# Nanobody design against a bacterial methylated-DNA--[protein]-cysteine S-methyltransferase

Target sequence: MKKYPPFYQKAWKACMTIPPGQTRSYKWLAARAGNPKAARAAAIAMKNNPFAPLVPCHRVIRSDGSLGGYSGPGGIKRKMRLLRKESQRKKSNQ

Starting nanobody (numbered sequentially, not by an antibody scheme): QVQLQESGGGLVQAGGSLRLSCAASGTSIEYLNIGWYRQAPGKQREWVAGIDVLDNTNYADFVKGRFTISRDNAKNTVFLQMNSLKPEDTAVYYCNRYDIDTYEASDPWGKGTQVTVSS

Structure prediction before any mutation:
């Protein structure tokens, strides 16, 4: 992690705090990483995430309310499947 | 390009019901957080209800169980079932995509659908 820009490190650490079955926006992530105006940089940090699934970038969605893309195989459909699996597990544990 | 179209408004007496529709084109509704907002004359637009991509819902306090939001992926539509309507519910209702963390809507807004509740 230390070989990456400090903002990326902060964004990845903030992303790790998102519970399974929940989502946050890139704006939220940027604010948690110390620069609330840097949502695009937060999105780039998630696209360049070398630590999946430890850093759960699939839990971050666009601020315009759309799911957004996923750089892994299967794209947006895989992102939705990962989120739904986590949501079902959360509901089962209640 | 994502477009949303509101429909289902009308004139109804107090205590009545209406079902509003938010139909999407240009993408699948299953990938969108969809929220309803309303604006009465002379007032600011306010949050009513929303449903996120995981079907989690959030309702404004004034709803108090009277409204139910749902998603129908086959119809590519989000519905707002409005029961026990009051004159205070009279407004233009808009649907829009929303930020999961702030509930801020995306520009631009649609034309909305008028709901008028007579006493």
């Amino acid at each position: 992690m230390k070989k990456y820009p400090p903002f990326y490190q902060k964004a990845w650490k903030a992303c790790m705090t998102i519970p399974p079955g929940q989502t946050r926006s890139y704006k939220w992530l940027a604010a948690r990483a110390g620069n609330p105006k840097a949502a695009r940089a937060a999105a780039i940090a998630m696209k360049n995430n070398p630590f999946a699934p430890l850093v759960p970038c699939h839990r971050v969605i666009r601020s315009d309310g759309s799911l957004g893309g996923y750089s892994g195989p299967g794209g947006i459909k895989r992102k939705m499947r990962l989120l739904r699996k986590e949501s079902q597990r959360k509901k089962s544990n209640q | 390009q994502v477009q949303l179209q509101e429909s289902g408004g009308g004139l109804v007496q107090a205590g009545g019901s209406l079902r509003l529709s938010c139909a999407a084109s240009g993408t699948s509704i299953e990938y969108l957080n969809i929220g309803w907002y309303r604006q009465a004359p002379g007032k600011q637009r306010e949050w009513v209800a929303g449903i996120d991509v995981l079907d989690n819902t959030n309702y404004a306090d004034f709803v108090k169980g009277r409204f139910t939001i749902s998603r129908d992926n086959a119809k590519n539509t989000v519905f707002l079932q409005m029961n026990s309507l009051k004159p205070e519910d009279t407004a233009v209702y808009y649907c829009n995509r929303y930020d999961i963390d702030t509930y801020e809507a995306s520009d631009p807004w649609g034309k909305g659908t008028q709901v008028t509740v007579s006493s």

All structures described here, and every gain, loss or lack of change in binding, were computed rather than measured.

## The three CDRs and the target's loops

The first design introduced Y31->F + V53->I + L54->N + D101->K into the nanobody, and predicted affinity fell sharply. Binder D101 had hydrogen-bonded to target S25 and rested against R24 and W28. Lysine put a positive charge near that arginine, a plausible source of repulsion. However, the variant had no reliable pose, and no single mutation could be blamed.

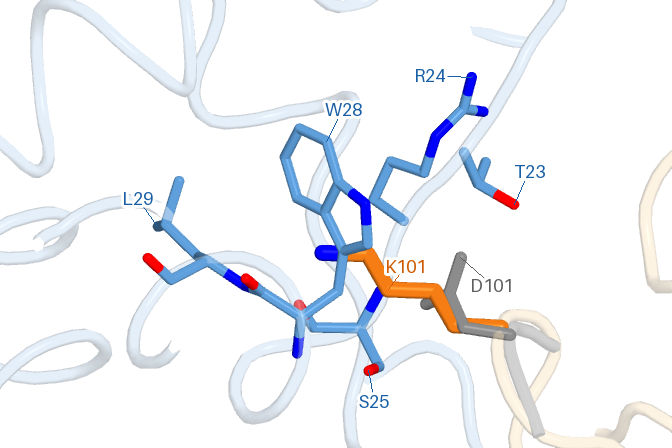
D101->K laid onto the starting pose near target R24, S25 and W28, with the old side chain gray, the new one orange and target residues blue. Here and below, any dashes link polar atoms that lie close in one sampled model; the text goes by what most predictions agree on, which may be fewer bonds.

L32->Y + S106->K was predicted to destabilize the starting complex severely. Binder L32 had lain against target S66, and binder S106 had hydrogen-bonded to the backbone of target D64. Both replacements were larger and may have crowded this loop, although their contacts could not be established.

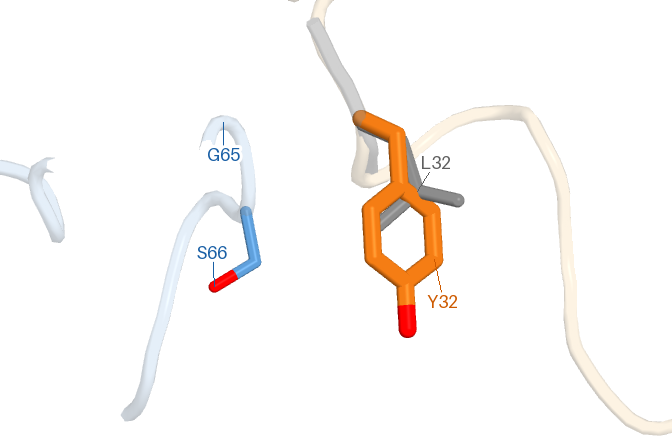
L32->Y beside target G65 and S66.

With L54->P + Y98->H + D101->S, the nanobody was far less likely to bind, by the model. Binder L54 had met target L83 and S87 on a helix, while binder Y98 had only grazed the target. No dependable pose emerged. Proline may have distorted CDR2, and serine gave up the negative charge beside target R24.

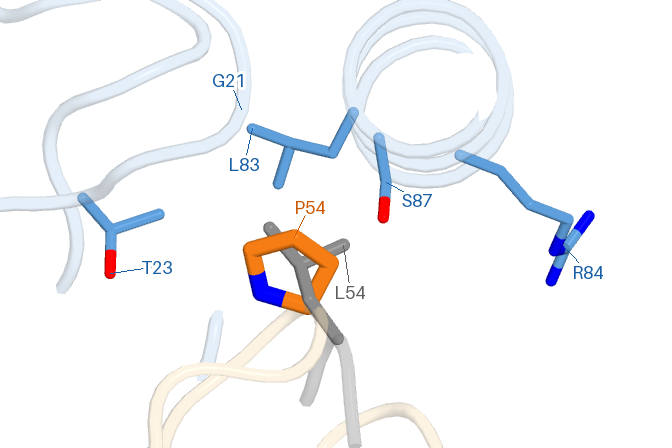
L54->P near target L83, R84 and S87.

The predicted effect of I100->F + E104->W was strongly negative. Binder I100 had nestled against target R24 and I61, whereas binder E104 had scarcely reached target K27. The aromatic rings may have been too bulky, and an acid was lost near basic target residues, but the new arrangement was too uncertain to confirm either idea.

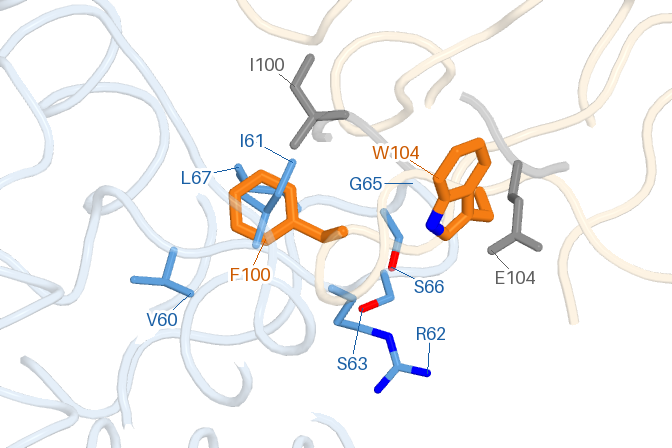
I100->F + E104->W laid onto the starting pose, near target I61, R62 and S63.

L32->V + R97->K was predicted to diminish binding greatly, leaving the starting nanobody as the current lead. Binder R97 had formed a salt bridge with target D64, and binder L32 had covered target S66. Lysine preserved the charge, so the shorter reach of valine was a possible cause, though the variant could not be placed reliably.

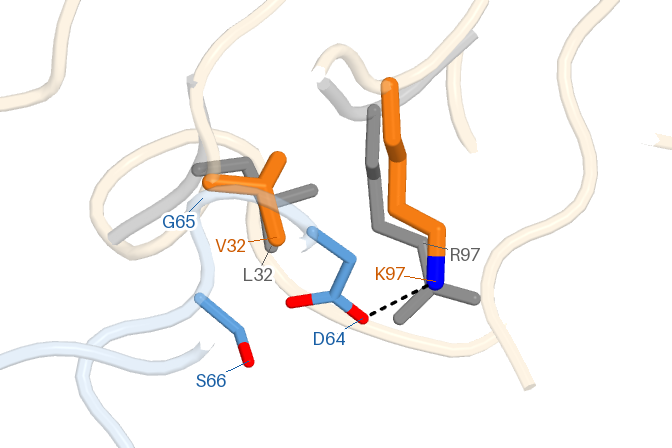
L32->V + R97->K beside target D64, G65 and S66.

With I34->V + L54->V + Y98->F + S106->A, predicted affinity rose. Binder V54 still rested on target L83 but no longer on S87, and binder A106 lacked the serine's hydrogen bond to target D64. Binder position 34 still had no steady contact, and position 98 stayed marginal. Elsewhere, binder N56 gained a hydrogen bond to the backbone of target G21, perhaps because CDR2 settled differently. The contacts did not show which mutation helped, and all four were carried forward in the current lead.

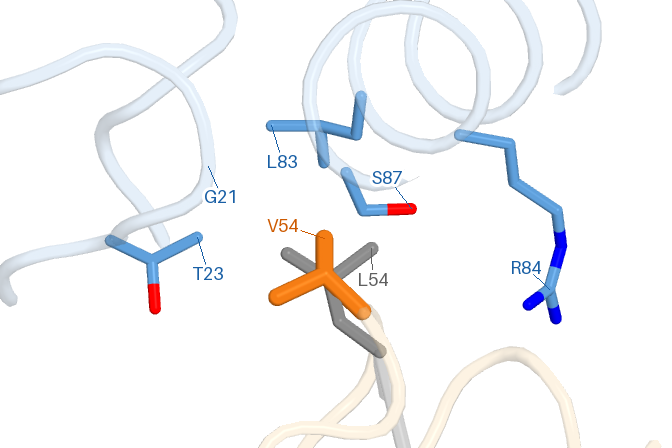
L54->V with target G21, L83 and S87 nearby.

## CDR1, CDR3 and the target's S63–L67 loop

Y31->W + L32->H + D99->G + A106->P made binding much less likely, by the model. Binder Y31 had shared a backbone hydrogen bond with target L67 and lain on the nonpolar patch of L67, I76 and M80. Tryptophan may have fitted that patch poorly, while glycine and proline could have reshaped CDR3. No trustworthy pose was available to check this.

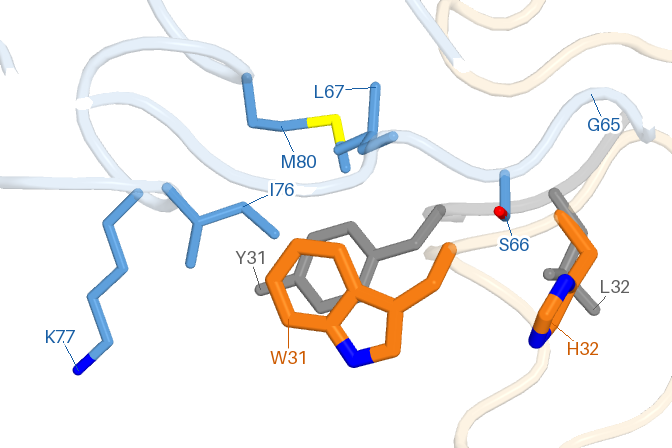
Y31->W + L32->H near target S66, L67, I76 and M80.

For F98->Q + I100->E, predicted affinity dropped steeply, and the binding geometry was unresolved. Binder F98 had only skimmed the target loop, but binder I100 had contacted target I61 and R24. Although glutamate might have paired with the arginine, partly burying a charge in place of a hydrocarbon may have cost more than it returned.

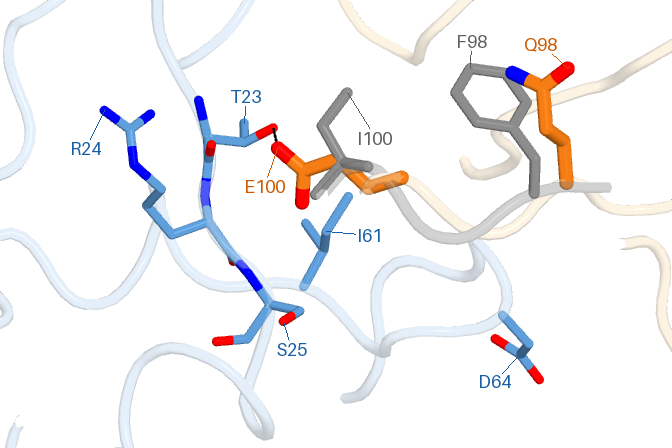
F98->Q + I100->E near target R24, I61 and D64.

R97->K + D99->I + D101->T had a large negative predicted effect, with no clear pose. Lysine retained the charge facing target D64, which made the other mutations likelier causes. Isoleucine put a nonpolar group where binder D99 had met the polar target S63, and threonine removed the carboxylate that had sat by target S25.

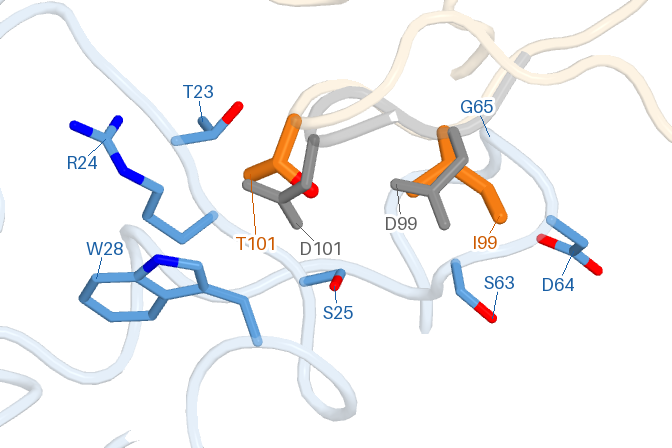
D99->I + D101->T laid onto the current lead's pose, near target R24, S25, W28 and S63.

## The target's M80–K91 helix and the S25 site

E30->F + N56->Y was predicted to destabilize the complex markedly. Binder E30 had made a salt bridge with target R84, and binder N56 had bonded to the backbone of target G21. Large rings may have been hard to accommodate at these polar sites, but where they would lie remained uncertain.

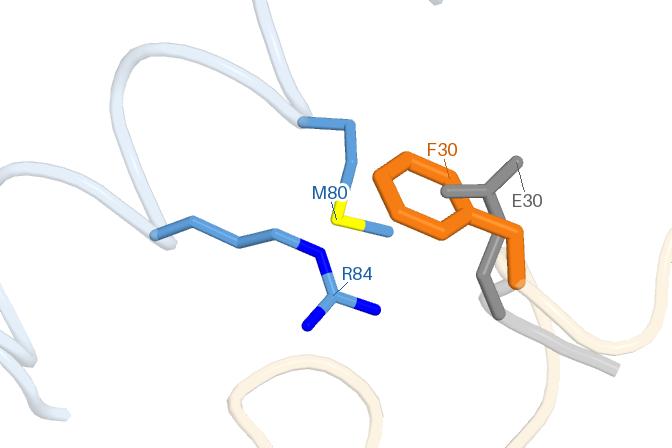
E30->F beside target M80 and R84.

The design carrying L32->Q + D99->Y was far less likely to bind than the current lead, by the model. Binder L32 and D99 had touched target S66 and S63, respectively. New contacts could not be assigned, but glutamine may have covered its serine less well than leucine did, and tyrosine may have crowded the loop.

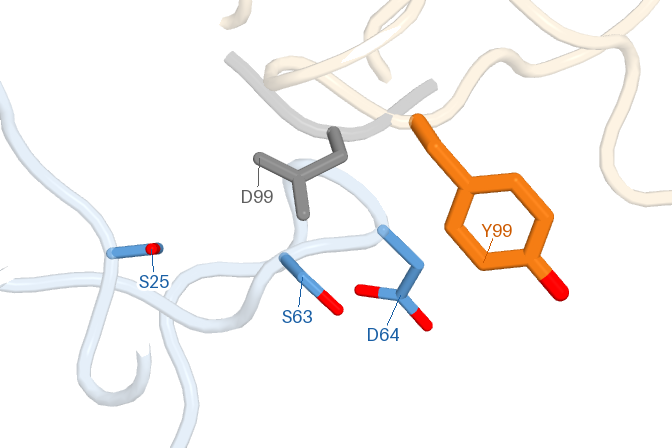
D99->Y near target S25, S63 and D64.

After V53->W + D99->T + D101->Q, predicted affinity fell a long way, and no convincing pose remained. Binder V53 had sat in loose contact with target L67, M80 and their neighbors, in a space that tryptophan probably overfilled. Glutamine at binder position 101 could still form hydrogen bonds but lacked the negative charge.

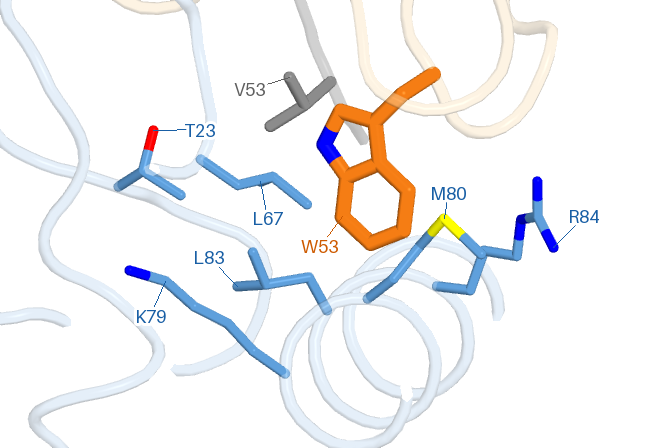
V53->W among target T23, L67, M80 and L83.

E30->G + D99->N + D101->E was predicted to boost binding. Binder N99 hydrogen-bonded to the backbone of target S63, where aspartate had merely rested against the residue; an amide can donate a hydrogen bond, whereas a carboxylate cannot. Binder E101 kept the charge and the hydrogen bonding to target S25, and lay against S25 and W28 instead of R24 and W28. Binder G30 gave up the salt bridge to target R84, which was apparently dispensable in this combination. All three mutations entered the current lead, their separate contributions unknown.

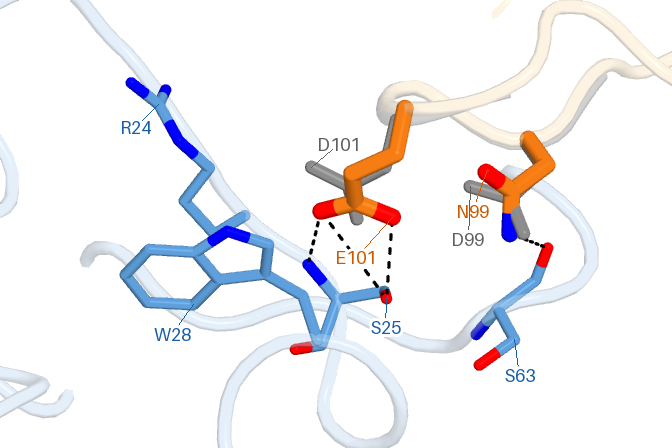
D99->N + D101->E with target R24, S25, W28 and S63.

The predicted effect of V54->T + D55->Q + I100->L was heavily negative. Binder V54 had leaned on target L83, with a backbone hydrogen bond to target S87, while binder D55 had been peripheral. Threonine added a hydroxyl at a nonpolar contact, and leucine changed the branching against target R24. Without a reliable pose, the contacts did not explain so large a loss from such modest changes.

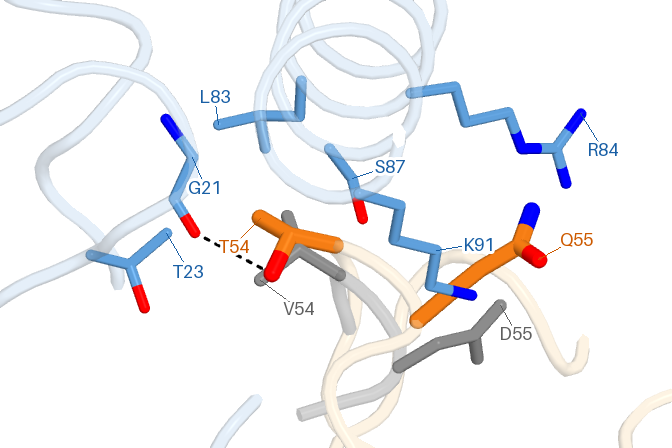
V54->T + D55->Q near target L83, R84, S87 and K91.

## The surface around target I61, G65 and L67

Y31->I + N33->Y + I100->N was predicted to diminish binding drastically. Binder Y31 and N33 had paired backbone to backbone with target L67 and G65. Such bonds need close approach, which a bulky ring at position 33 may have prevented. Nonpolar surface was also reduced at binder positions 31 and 100, and the resulting pose was uncertain.

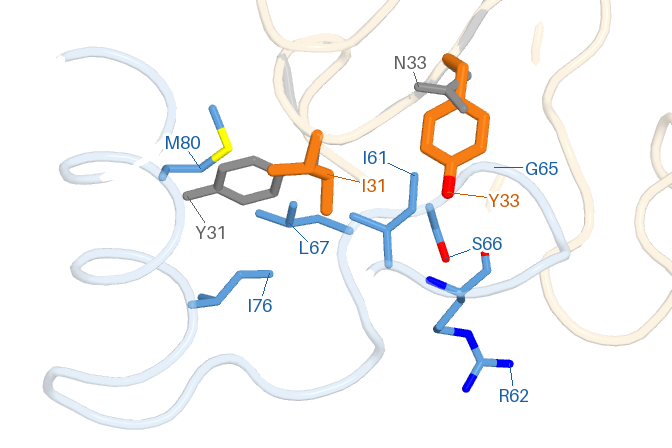
Y31->I + N33->Y laid onto the current lead's pose, near target G65, L67, I76 and M80.

With V53->Y + D55->I + N99->R, the model found binding much less likely and settled on no clear pose. Tyrosine, like tryptophan earlier, may have been too large for the space beside target L67 and M80. The long, charged arginine may also have failed to reproduce the bond from binder N99 to target S63.

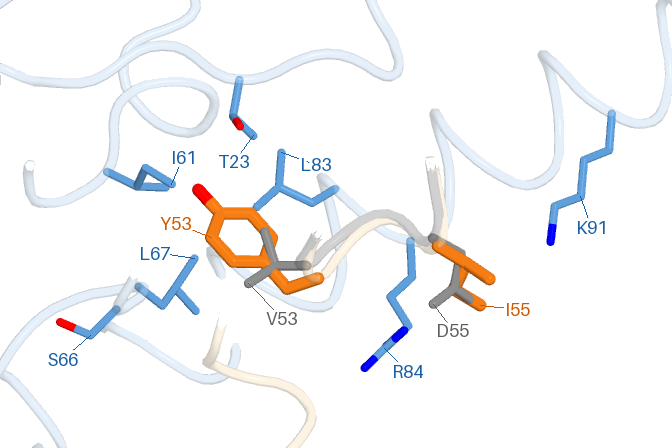
V53->Y + D55->I laid onto the current lead's pose, near target I61, L67, R84 and K91.

G30->E + N33->A + I100->P sent predicted affinity sharply down. Glutamate had been present at binder position 30 in earlier leads, so the other mutations were more suspect. Alanine trimmed the side chain lying on target G65, and proline may have bent CDR3 just before binder E101. The new contacts were undetermined.

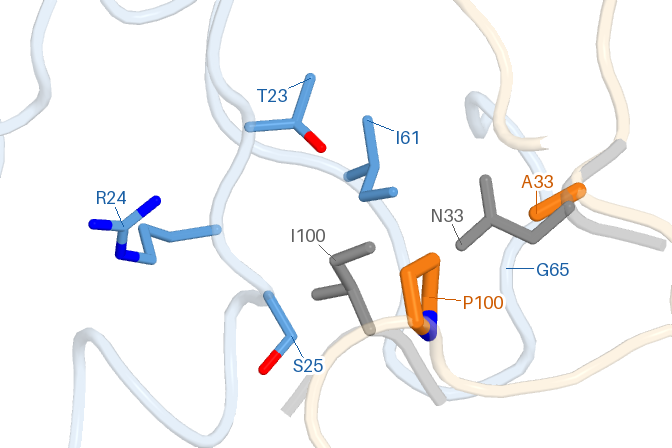
N33->A + I100->P near target R24, I61 and G65.

V53->I + R97->K was predicted to stabilize the complex. Binder I53 packed against target I61, L67 and M80, where valine had made only glancing contacts, suggesting that one extra carbon filled a hydrophobic gap. Binder K97 kept the salt bridge to target D64, while binder A106 lost its contact with that residue. Neither mutation was tested alone, and both were kept. Each had appeared earlier in designs that fared poorly, so a losing combination had not ruled out its individual members.

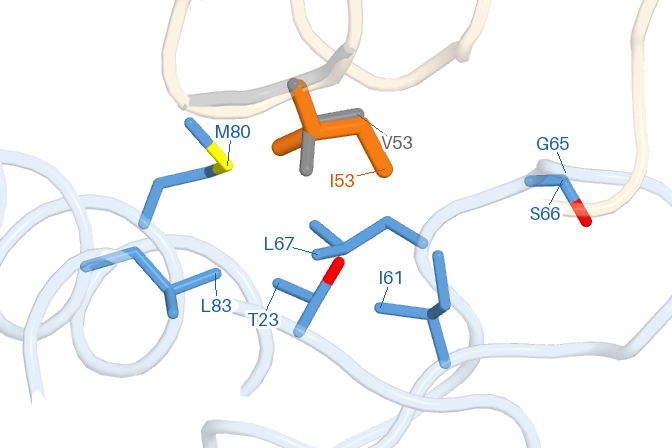
V53->I among target I61, L67 and M80.

## The whole interface

That last design was the best overall, with predicted affinity far above that of the starting nanobody. It carried E30->G + I34->V + V53->I + L54->V + R97->K + Y98->F + D99->N + D101->E + S106->A.

Final sequence: QVQLQESGGGLVQAGGSLRLSCAASGTSIGYLNVGWYRQAPGKQREWVAGIDIVDNTNYADFVKGRFTISRDNAKNTVFLQMNSLKPEDTAVYYCNKFNIETYEAADPWGKGTQVTVSS

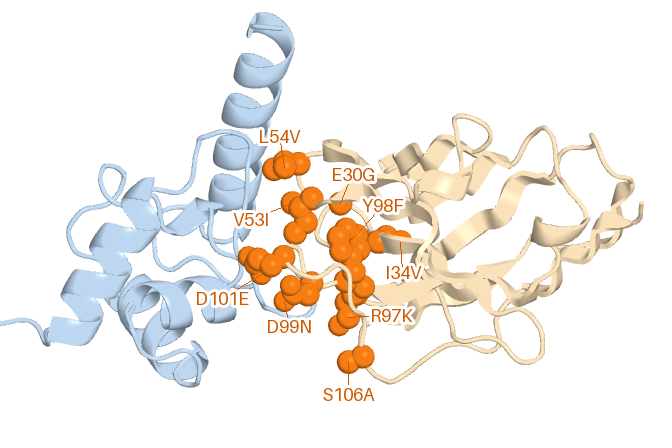
The final complex, with the target pale blue, the binder pale orange and side chains that differ from the start as orange spheres.

The predictions favored a binder whose CDR1 lay along target G65–L67, with binder Y31 and N33 making backbone hydrogen bonds and L32 covering target S66. The target's nonpolar surface suited tyrosine at binder position 31 and compact aliphatic side chains in CDR2: isoleucine at 53 against target I61, L67 and M80, and valine at 54 against target L83.

At the polar sites, the predictions favored amides at binder positions 56 and 99 for the backbones of target G21 and S63, a positive charge at 97 for target D64, and an acid at 101 for target S25. Isoleucine at binder position 100 remained the preferred partner for target R24.

They disfavored designs with aromatic rings at binder position 53, a non-acidic residue at 101, prolines introduced into the binding loops, or replacements of binder Y31, L32, N33 or I100. Because every design combined mutations, these were patterns across designs and not isolated effects.